Interviewer: The target is a DUF721 domain-containing protein from Balneolaceae, possibly a single domain of it: MRFDTPKSLSSVLEEFIEKFPQKRKLKQGMILSAFAEVVGERMASEVEDLHFEGTKLAIKVKHPSWRAEIHANRFSIAKRLNSKVKGDVVSDIIVRS

The starting nanobody, numbered sequentially along its chain, is: EVQLQESGGGLVQAGGSLRLSCAASGSIGRMSLMGWYRQAPGKQREVVAVILNEEMIRYVDSVKGRFTISRDNAKNTVYLQMNSLKPEDTAVYYCNVYDLLTGKTAEWGKGTLVTVSS

Predicted structure:
């Protein structure tokens, strides 16, 4: 039992979360909620839809210049999102019109 | 800042039941885990149960089948129904709110004392 040794509350809860049966869905939800923080308000305001297709994050953006910018930065965005949830949850980003 | 107020503790005989409540004031994020924790005399605070939603609940093994955690998001309140209480459940019970995105918790409240006599 990890609760029988000194640990911070956040450390204990992170271990609890890792044992959730649906931890992947939890972390995907966290990524969707954190998206605007990671990419910034300007880019986030151009996104019309954001959802997971398996391990890939699909981002719907109508304006071609914003699609190009998201695509050019897709690996950096995926890395920052995964770092935010401390997991390898986003495998790729797909930009759609 | 989130403020917490625990209530519902008391003295109960072994085998009895208690229902704890904890109201959170202020704004909590939608990715916030609410939970119950307890600290027995001379021991470290331990997680008892945590809830994000009705599908994401976890209990420490020693209370499974006896305790039920629930939350009412309209009231920002978390509950702990404690049945089949044992003397080893004697502790001060605390609630807290953990923001999954920021890793921040609220300041601990005073807690509510549960004493289970044999």
């Amino acid at each position: 039992m990890r609760f029988d040794t000194p640990k911070s509350l956040s450390s204990v809860l992170e271990e609890f979360i890792e044992k959730f049966p649906q931890k992947r869905k939890l972390k995907q939800g966290m990524i969707l909620s954190a998206f605007a923080e990671v990419v910034g308000e300007r880019m986030a305001s151009e996104v019309e839809d954001l959802h997971f297709e398996g391990t890939k994050l699909a981002i719907k953006v109508k304006h071609p210049s914003w699609r190009a910018e998201i695509h050019a930065n897709r690996f950096s965005i995926a890395k920052r999102l995964n770092s935010k949830v401390k997991g390898d949850v986003v495998s790729d980003i797909i930009v759609r019109s | 800042e989130v403020q917490l107020q625990e209530s519902g503790g008391g003295l109960v005989q072994a085998g009895g039941s208690l229902r704890l409540s904890c109201a959170a004031s202020g704004s909590i994020g939608r990715m916030s885990l609410m939970g119950w924790y307890r600290q027995a005399p001379g021991k470290q605070r331990e997680v008892v149960a945590v809830i994000l939603n009705e599908e994401m609940i976890r209990y420490v093994d020693s209370v499974k089948g006896r305790f039920t955690i629930s939350r009412d998001n309209a009231k920002n309140t978390v509950y702990l129904q404690m049945n089949s209480l044992k003397p080893e459940d004697t502790a001060v019970y605390y609630c807290n709110v953990y923001d999954l995105l920021t890793g921040k918790t609220a300041e601990w409240g005073k807690g509510t004392l549960v004493t289970v006599s044999s």

Designer: Every structure and outcome we discuss comes from a structural model, so these are plausible predictions that no measurement has confirmed.

Interviewer: The first candidate is R30Y+R58I. In the nanobody, R30 of CDR1 hydrogen-bonds to target S33. R58 of CDR2 bonds to the backbone of target F16 and lies against F16, K19 and F20. What happens?

Designer: The pair is predicted to be severely damaging, and no reliable pose emerges. Isoleucine cannot make arginine's side-chain hydrogen bond, and tyrosine may fit poorly, but either change could be responsible.

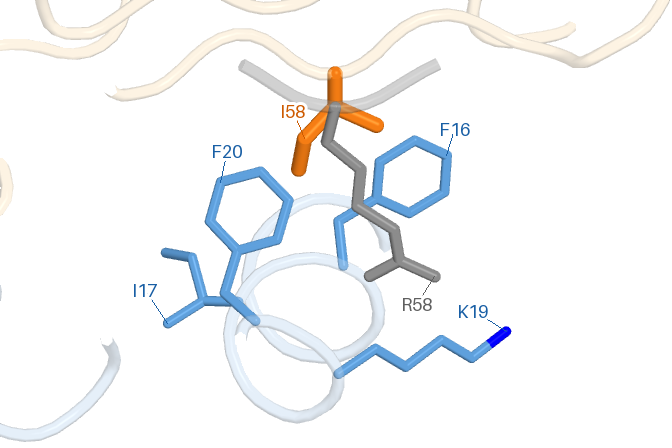
R58I is shown near target F16, I17, K19 and F20, with the old side chain gray, the new one orange and the target's residues blue. Only one of the repeated predictions is pictured each time, with dashes for its possible hydrogen bonds; only those that persist from model to model count as bonds in the text.

Interviewer: What about R58K alone, at that same spot beside target F16, K19 and F20?

Designer: It scores level with the incumbent, our best design so far, which stays. Lysine loses the hydrogen bond and K19 but still rests on both phenylalanines, suggesting the bond is dispensable.

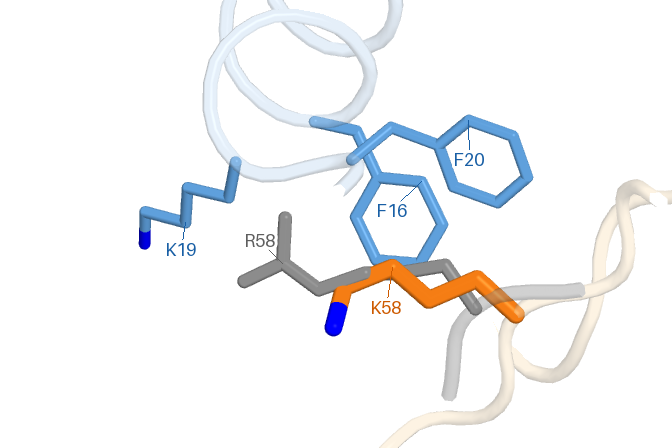
R58K is shown with target F16, K19 and F20.

Interviewer: And R30S, which shortens the residue bonded to target S33?

Designer: That is predicted to be tolerated, without displacing the incumbent. Serine also bonds to S33, and nanobody L101 picks up target A34. Arginine's length and charge seem unnecessary here.

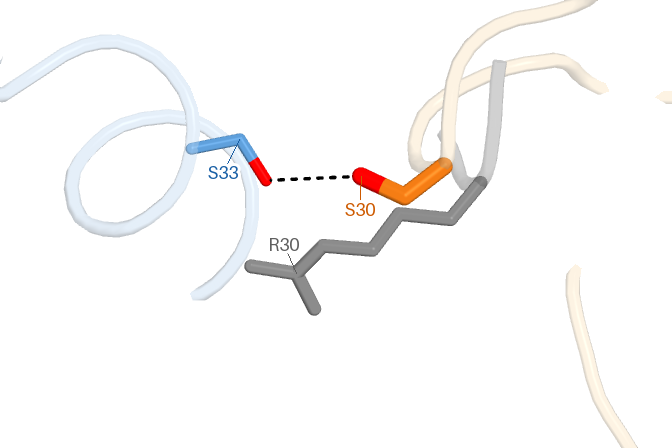
R30S is shown with target S33.

Interviewer: M56V changes a CDR2 methionine that touches target F20, K25 and L26.

Designer: It is expected to reduce affinity. Valine keeps only F20, probably because a short, branched side chain cannot span the surface that flexible methionine covers.

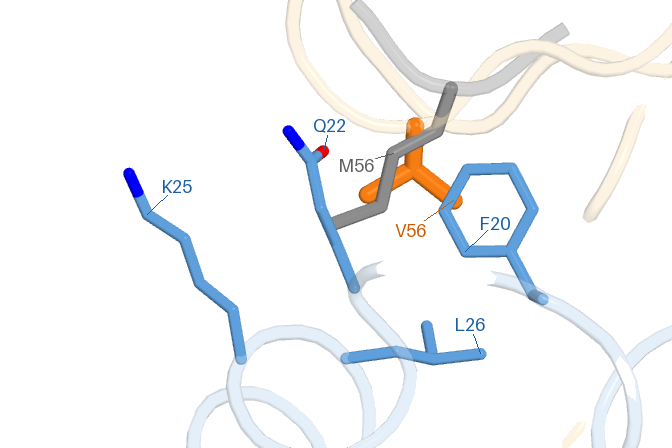
M56V is shown with target F20, Q22, K25 and L26.

Interviewer: M56L+L101A alters that methionine along with a CDR3 leucine resting on target M30 and S33.

Designer: This scores far below the incumbent, with no dependable pose. Alanine removes much of a hydrophobic side chain and leucine reshapes another, but their effects cannot be separated.

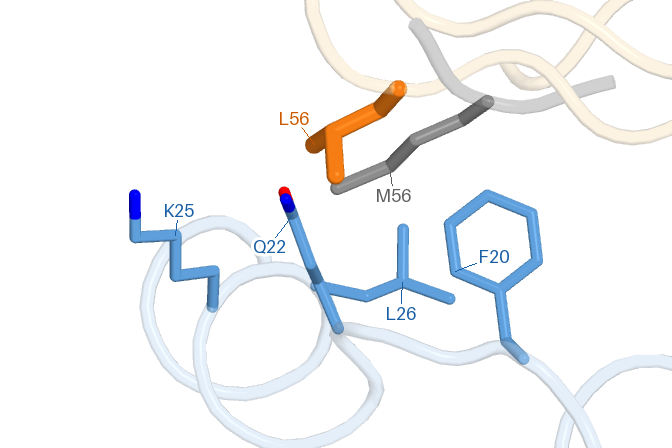
M56L is shown with target F20, Q22, K25 and L26.

Interviewer: Y59F removes a hydroxyl from a CDR2 residue that only grazes target F16.

Designer: Predicted affinity is essentially unchanged, so the incumbent remains. Phenylalanine is just as peripheral, and the hydroxyl appears to contribute little.

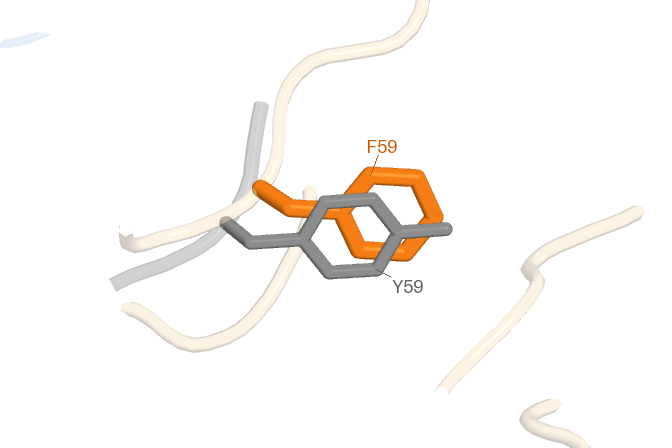
Y59F is shown, with no target residue near enough to draw.

Interviewer: Y59L+Y98K changes that tyrosine and another in CDR3, which lies against target S10, L13 and I17.

Designer: The combination is predicted to be damaging, and its pose is uncertain. Putting a charge beside hydrophobic L13 and I17 could be costly, though Y59L may also contribute.

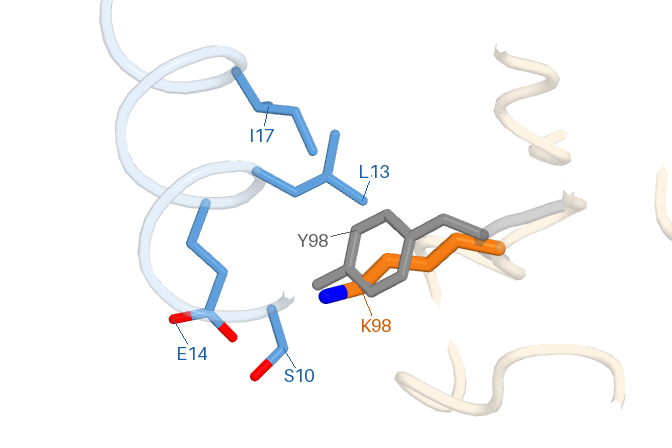
Y98K is shown with target S10, L13, E14 and I17.

Interviewer: How about V50A+L101Q? V50 in CDR2 meets target F16 and F20, while L101 meets target M30 and S33.

Designer: Affinity is expected to fall sharply, and the model finds no convincing placement. Both changes reduce hydrophobic surface, a plausible cause that I cannot assign to either one.

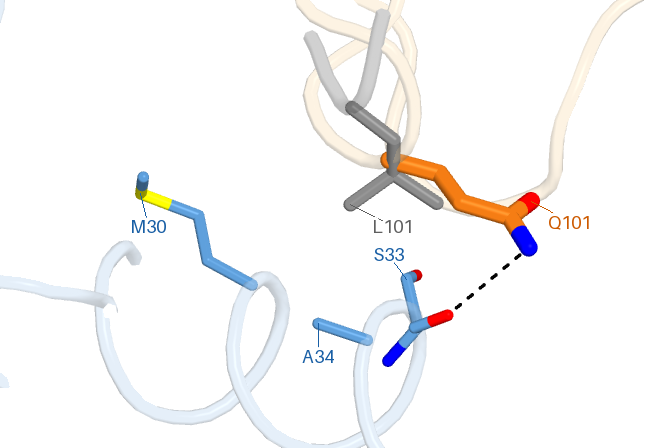
L101Q is shown with target M30, S33 and A34.

Interviewer: R30Q returns to the hydrogen-bond partner of target S33.

Designer: It scores about the same, and the incumbent stands. Glutamine makes no lasting contact, so this bond also looks optional. Elsewhere, nanobody L101 gains target A34 and nanobody V47 loses target F16.

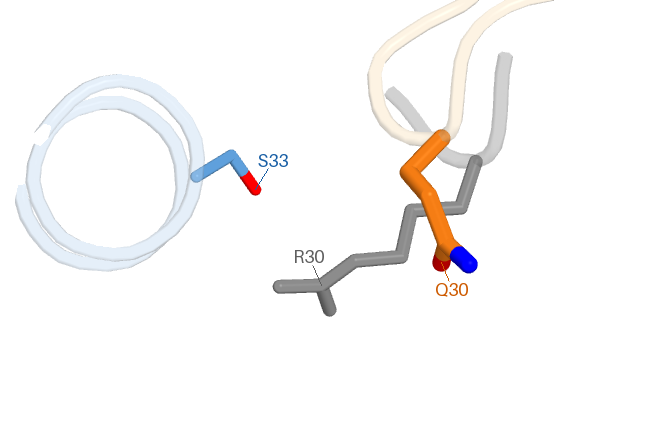
R30Q is shown with target S33.

Interviewer: What does L101R do by itself, replacing the leucine on target M30 and S33?

Designer: It is predicted to be damaging and leaves no trustworthy pose. Since this change comes alone, it implicates position 101 directly. Leucine's nonpolar shape probably suits the target methionine better than a long, charged side chain does.

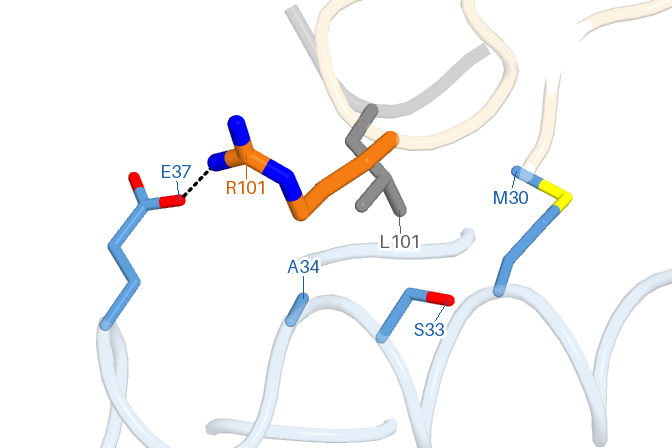
L101R is shown with target M30, S33, A34 and E37.

Interviewer: G103R replaces a CDR3 glycine that hardly reaches target S10.

Designer: This is expected to enhance affinity, and it becomes the incumbent. Arginine forms a salt bridge with target E14 and lies along target K86, despite their like charges. Nanobody R58, Y98 and L101 also gain target P21, E14 and A34, respectively. The added reach probably outweighs any repulsion.

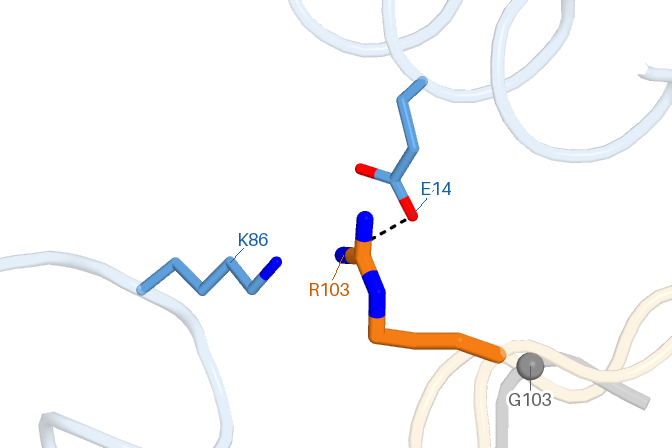
G103R is shown with target E14 and K86.

Interviewer: On that background comes R30P+R58K. R30 now has no stable partner, and R58 touches target F16, F20 and P21.

Designer: The pair is predicted to be tolerated but is not carried forward. Proline merely brushes target S33, and lysine retains only F16. Both positions seem to have some latitude.

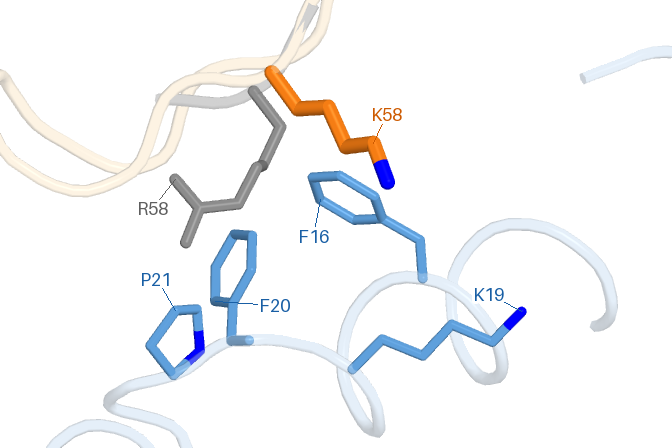
R58K is shown with target F16, K19, F20 and P21.

Interviewer: M31Y swaps a CDR1 methionine that sits on target G29 and M30.

Designer: It scores above the incumbent and takes its place. Tyrosine keeps those contacts, adds target L26 and hydrogen-bonds to the G29 backbone. Glycine has no side chain, which likely lets the ring lie close to the helix. Nanobody L52 and L101 gain target L26 and K84, while M56 and R58 let go of target K25 and P21.

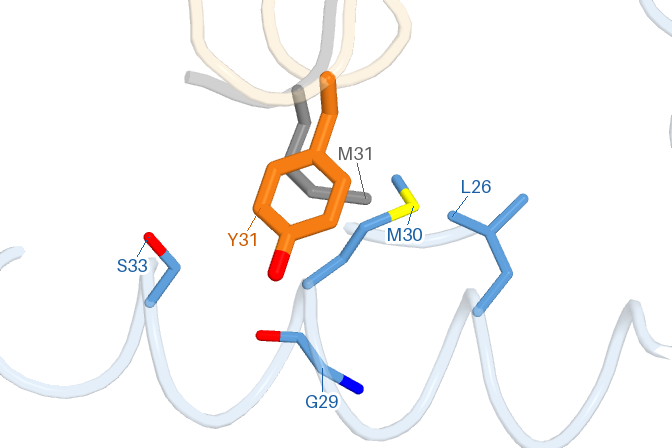
M31Y is shown with target L26, G29, M30 and S33.

Interviewer: In L33M+E55M, the CDR1 leucine contacts target L13 and I17, and the CDR2 glutamate just skims target Q22.

Designer: No real shift in affinity is expected, so neither is kept. Nanobody M33 preserves the leucine's contacts. M55 bonds to Q22 through its backbone, which requires no particular side chain.

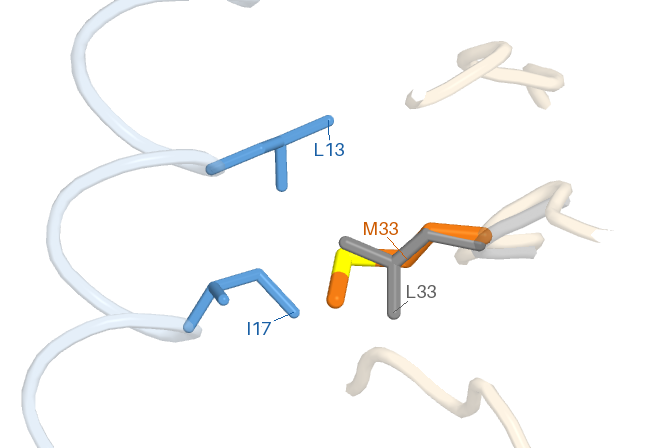
L33M is shown with target L13 and I17.

Interviewer: I57L changes a CDR2 residue with only a glancing contact to target F20.

Designer: It ties with the incumbent, which stays. Leucine is equally marginal, although nanobody M56 gains target Q22. Branching seems to matter little at this edge.

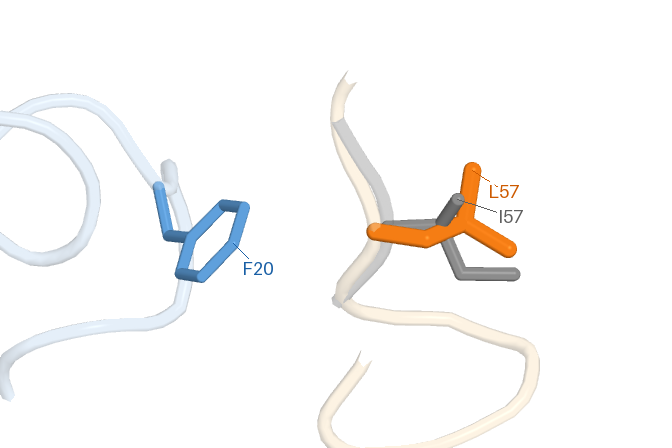
I57L is shown with target F20.

Interviewer: What of L33V+R58K? L33 touches target L13 and I17, while R58 now bonds to the backbone of target K19 and rests on F20.

Designer: Together they are predicted to be advantageous, and both enter the new incumbent. V33 touches only L13, and K58 lies on target F16. Nanobody V50 and M56 gain target L13 and Q22, while V47 loses F16. The smaller valine may let its neighbours settle closer. R58K was neutral earlier, but valine never appears alone, so the credit stays with the pair.

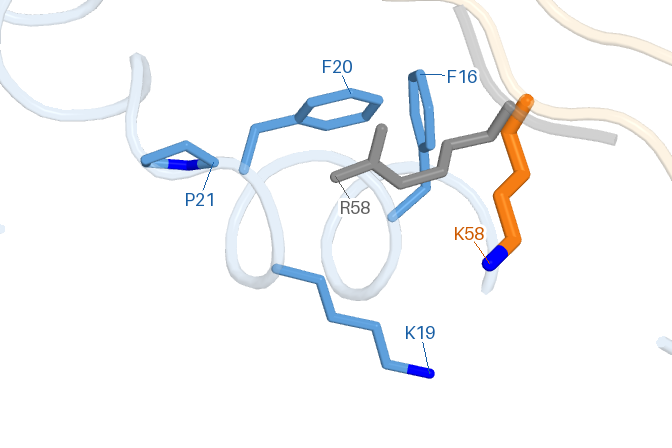
R58K is shown with target F16, K19, F20 and P21.

Interviewer: Y98Q replaces the tyrosine that now lies on target S10, L13 and E14 and hydrogen-bonds to E14.

Designer: It is predicted to be highly damaging. Glutamine touches target L9 and L13, the E14 bond disappears, and the pose shifts. Nanobody Y31 leaves target G29 and M30 for F20, while V50 and L52 pick up target V12 and F16. The ring at 98 probably helps hold the whole nanobody in register.

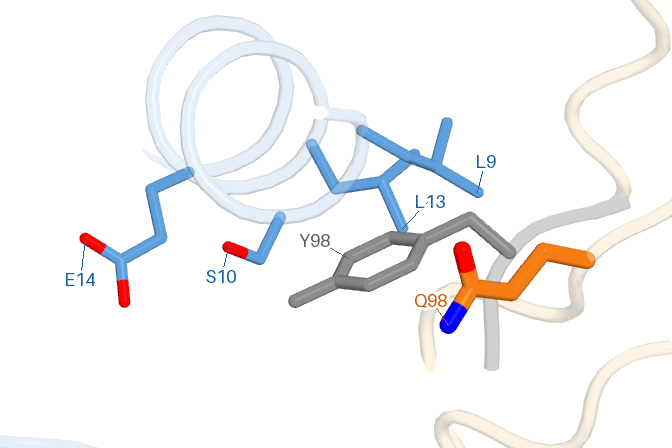
Y98Q is shown with target L9, S10, L13 and E14.

Interviewer: Y31I changes the ring that covers target L26, G29, M30 and S33 and bonds to the G29 backbone.

Designer: That scores below the incumbent. Isoleucine reaches only M30, and nanobody L101 loses target K84. Nanobody Q44 and L100 gain target R2 and L26, and R103 regains a salt bridge to target E14, but these apparently fail to compensate. Like the original methionine, isoleucine lacks tyrosine's broad face and hydroxyl.

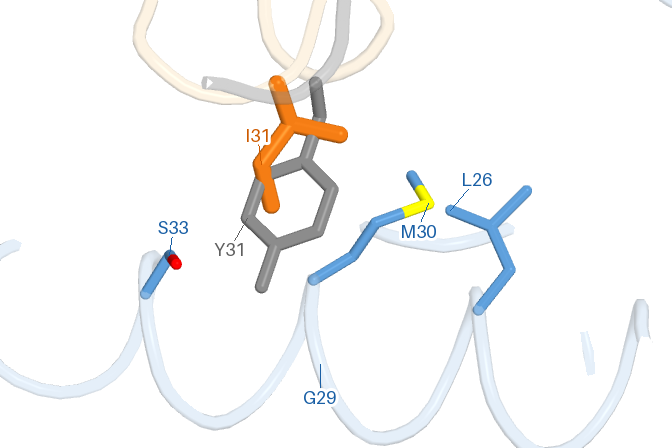
Y31I is shown with target L26, G29, M30 and S33.

Interviewer: Which design comes out best overall?

Designer: The one carrying M31Y+L33V+R58K+G103R, which scores far above the start and has a confidently predicted interface. Its sequence is: EVQLQESGGGLVQAGGSLRLSCAASGSIGRYSVMGWYRQAPGKQREVVAVILNEEMIKYVDSVKGRFTISRDNAKNTVYLQMNSLKPEDTAVYYCNVYDLLTRKTAEWGKGTLVTVSS

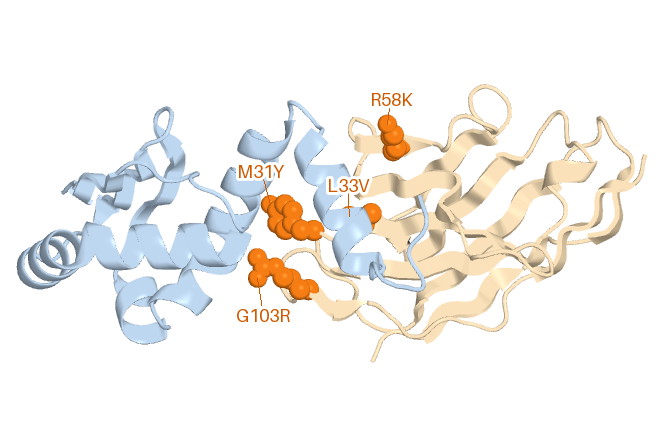
The final complex is shown with the target pale blue, the nanobody pale orange and the side chains that differ from the start as orange spheres.

Interviewer: So what does this target want from a binder?

Designer: The predictions favor broad hydrophobic coverage of its helices, with a few well-placed polar groups. Nanobody positions 98 and 31 do best with tyrosine, the first covering target L13 and bonding to E14, the second lying over target L26, G29 and M30 and bonding to the backbone. Position 101 favors leucine against target M30, and position 56 favors methionine's reach across target F20 and L26.

Arginine is preferred to glycine at 103. In the final model it touches target K86 and bonds to the K84 backbone, so its benefit may not depend on the E14 salt bridge. Valine at 33 and lysine at 58 are favored together.

Nanobody V50 covers target L13 and F16, and framework residues Y37, R45, V47 and W108 gather around target F3, with Y37 and W108 also meeting L9. The candidates say little about alternatives there.

Positions 30, 55, 57 and 59 accept at least some substitutions with little predicted effect. What the predictions disfavor is replacing the tyrosines at 31 and 98 with smaller side chains, shortening 56 to valine, or putting a charged arginine at 101.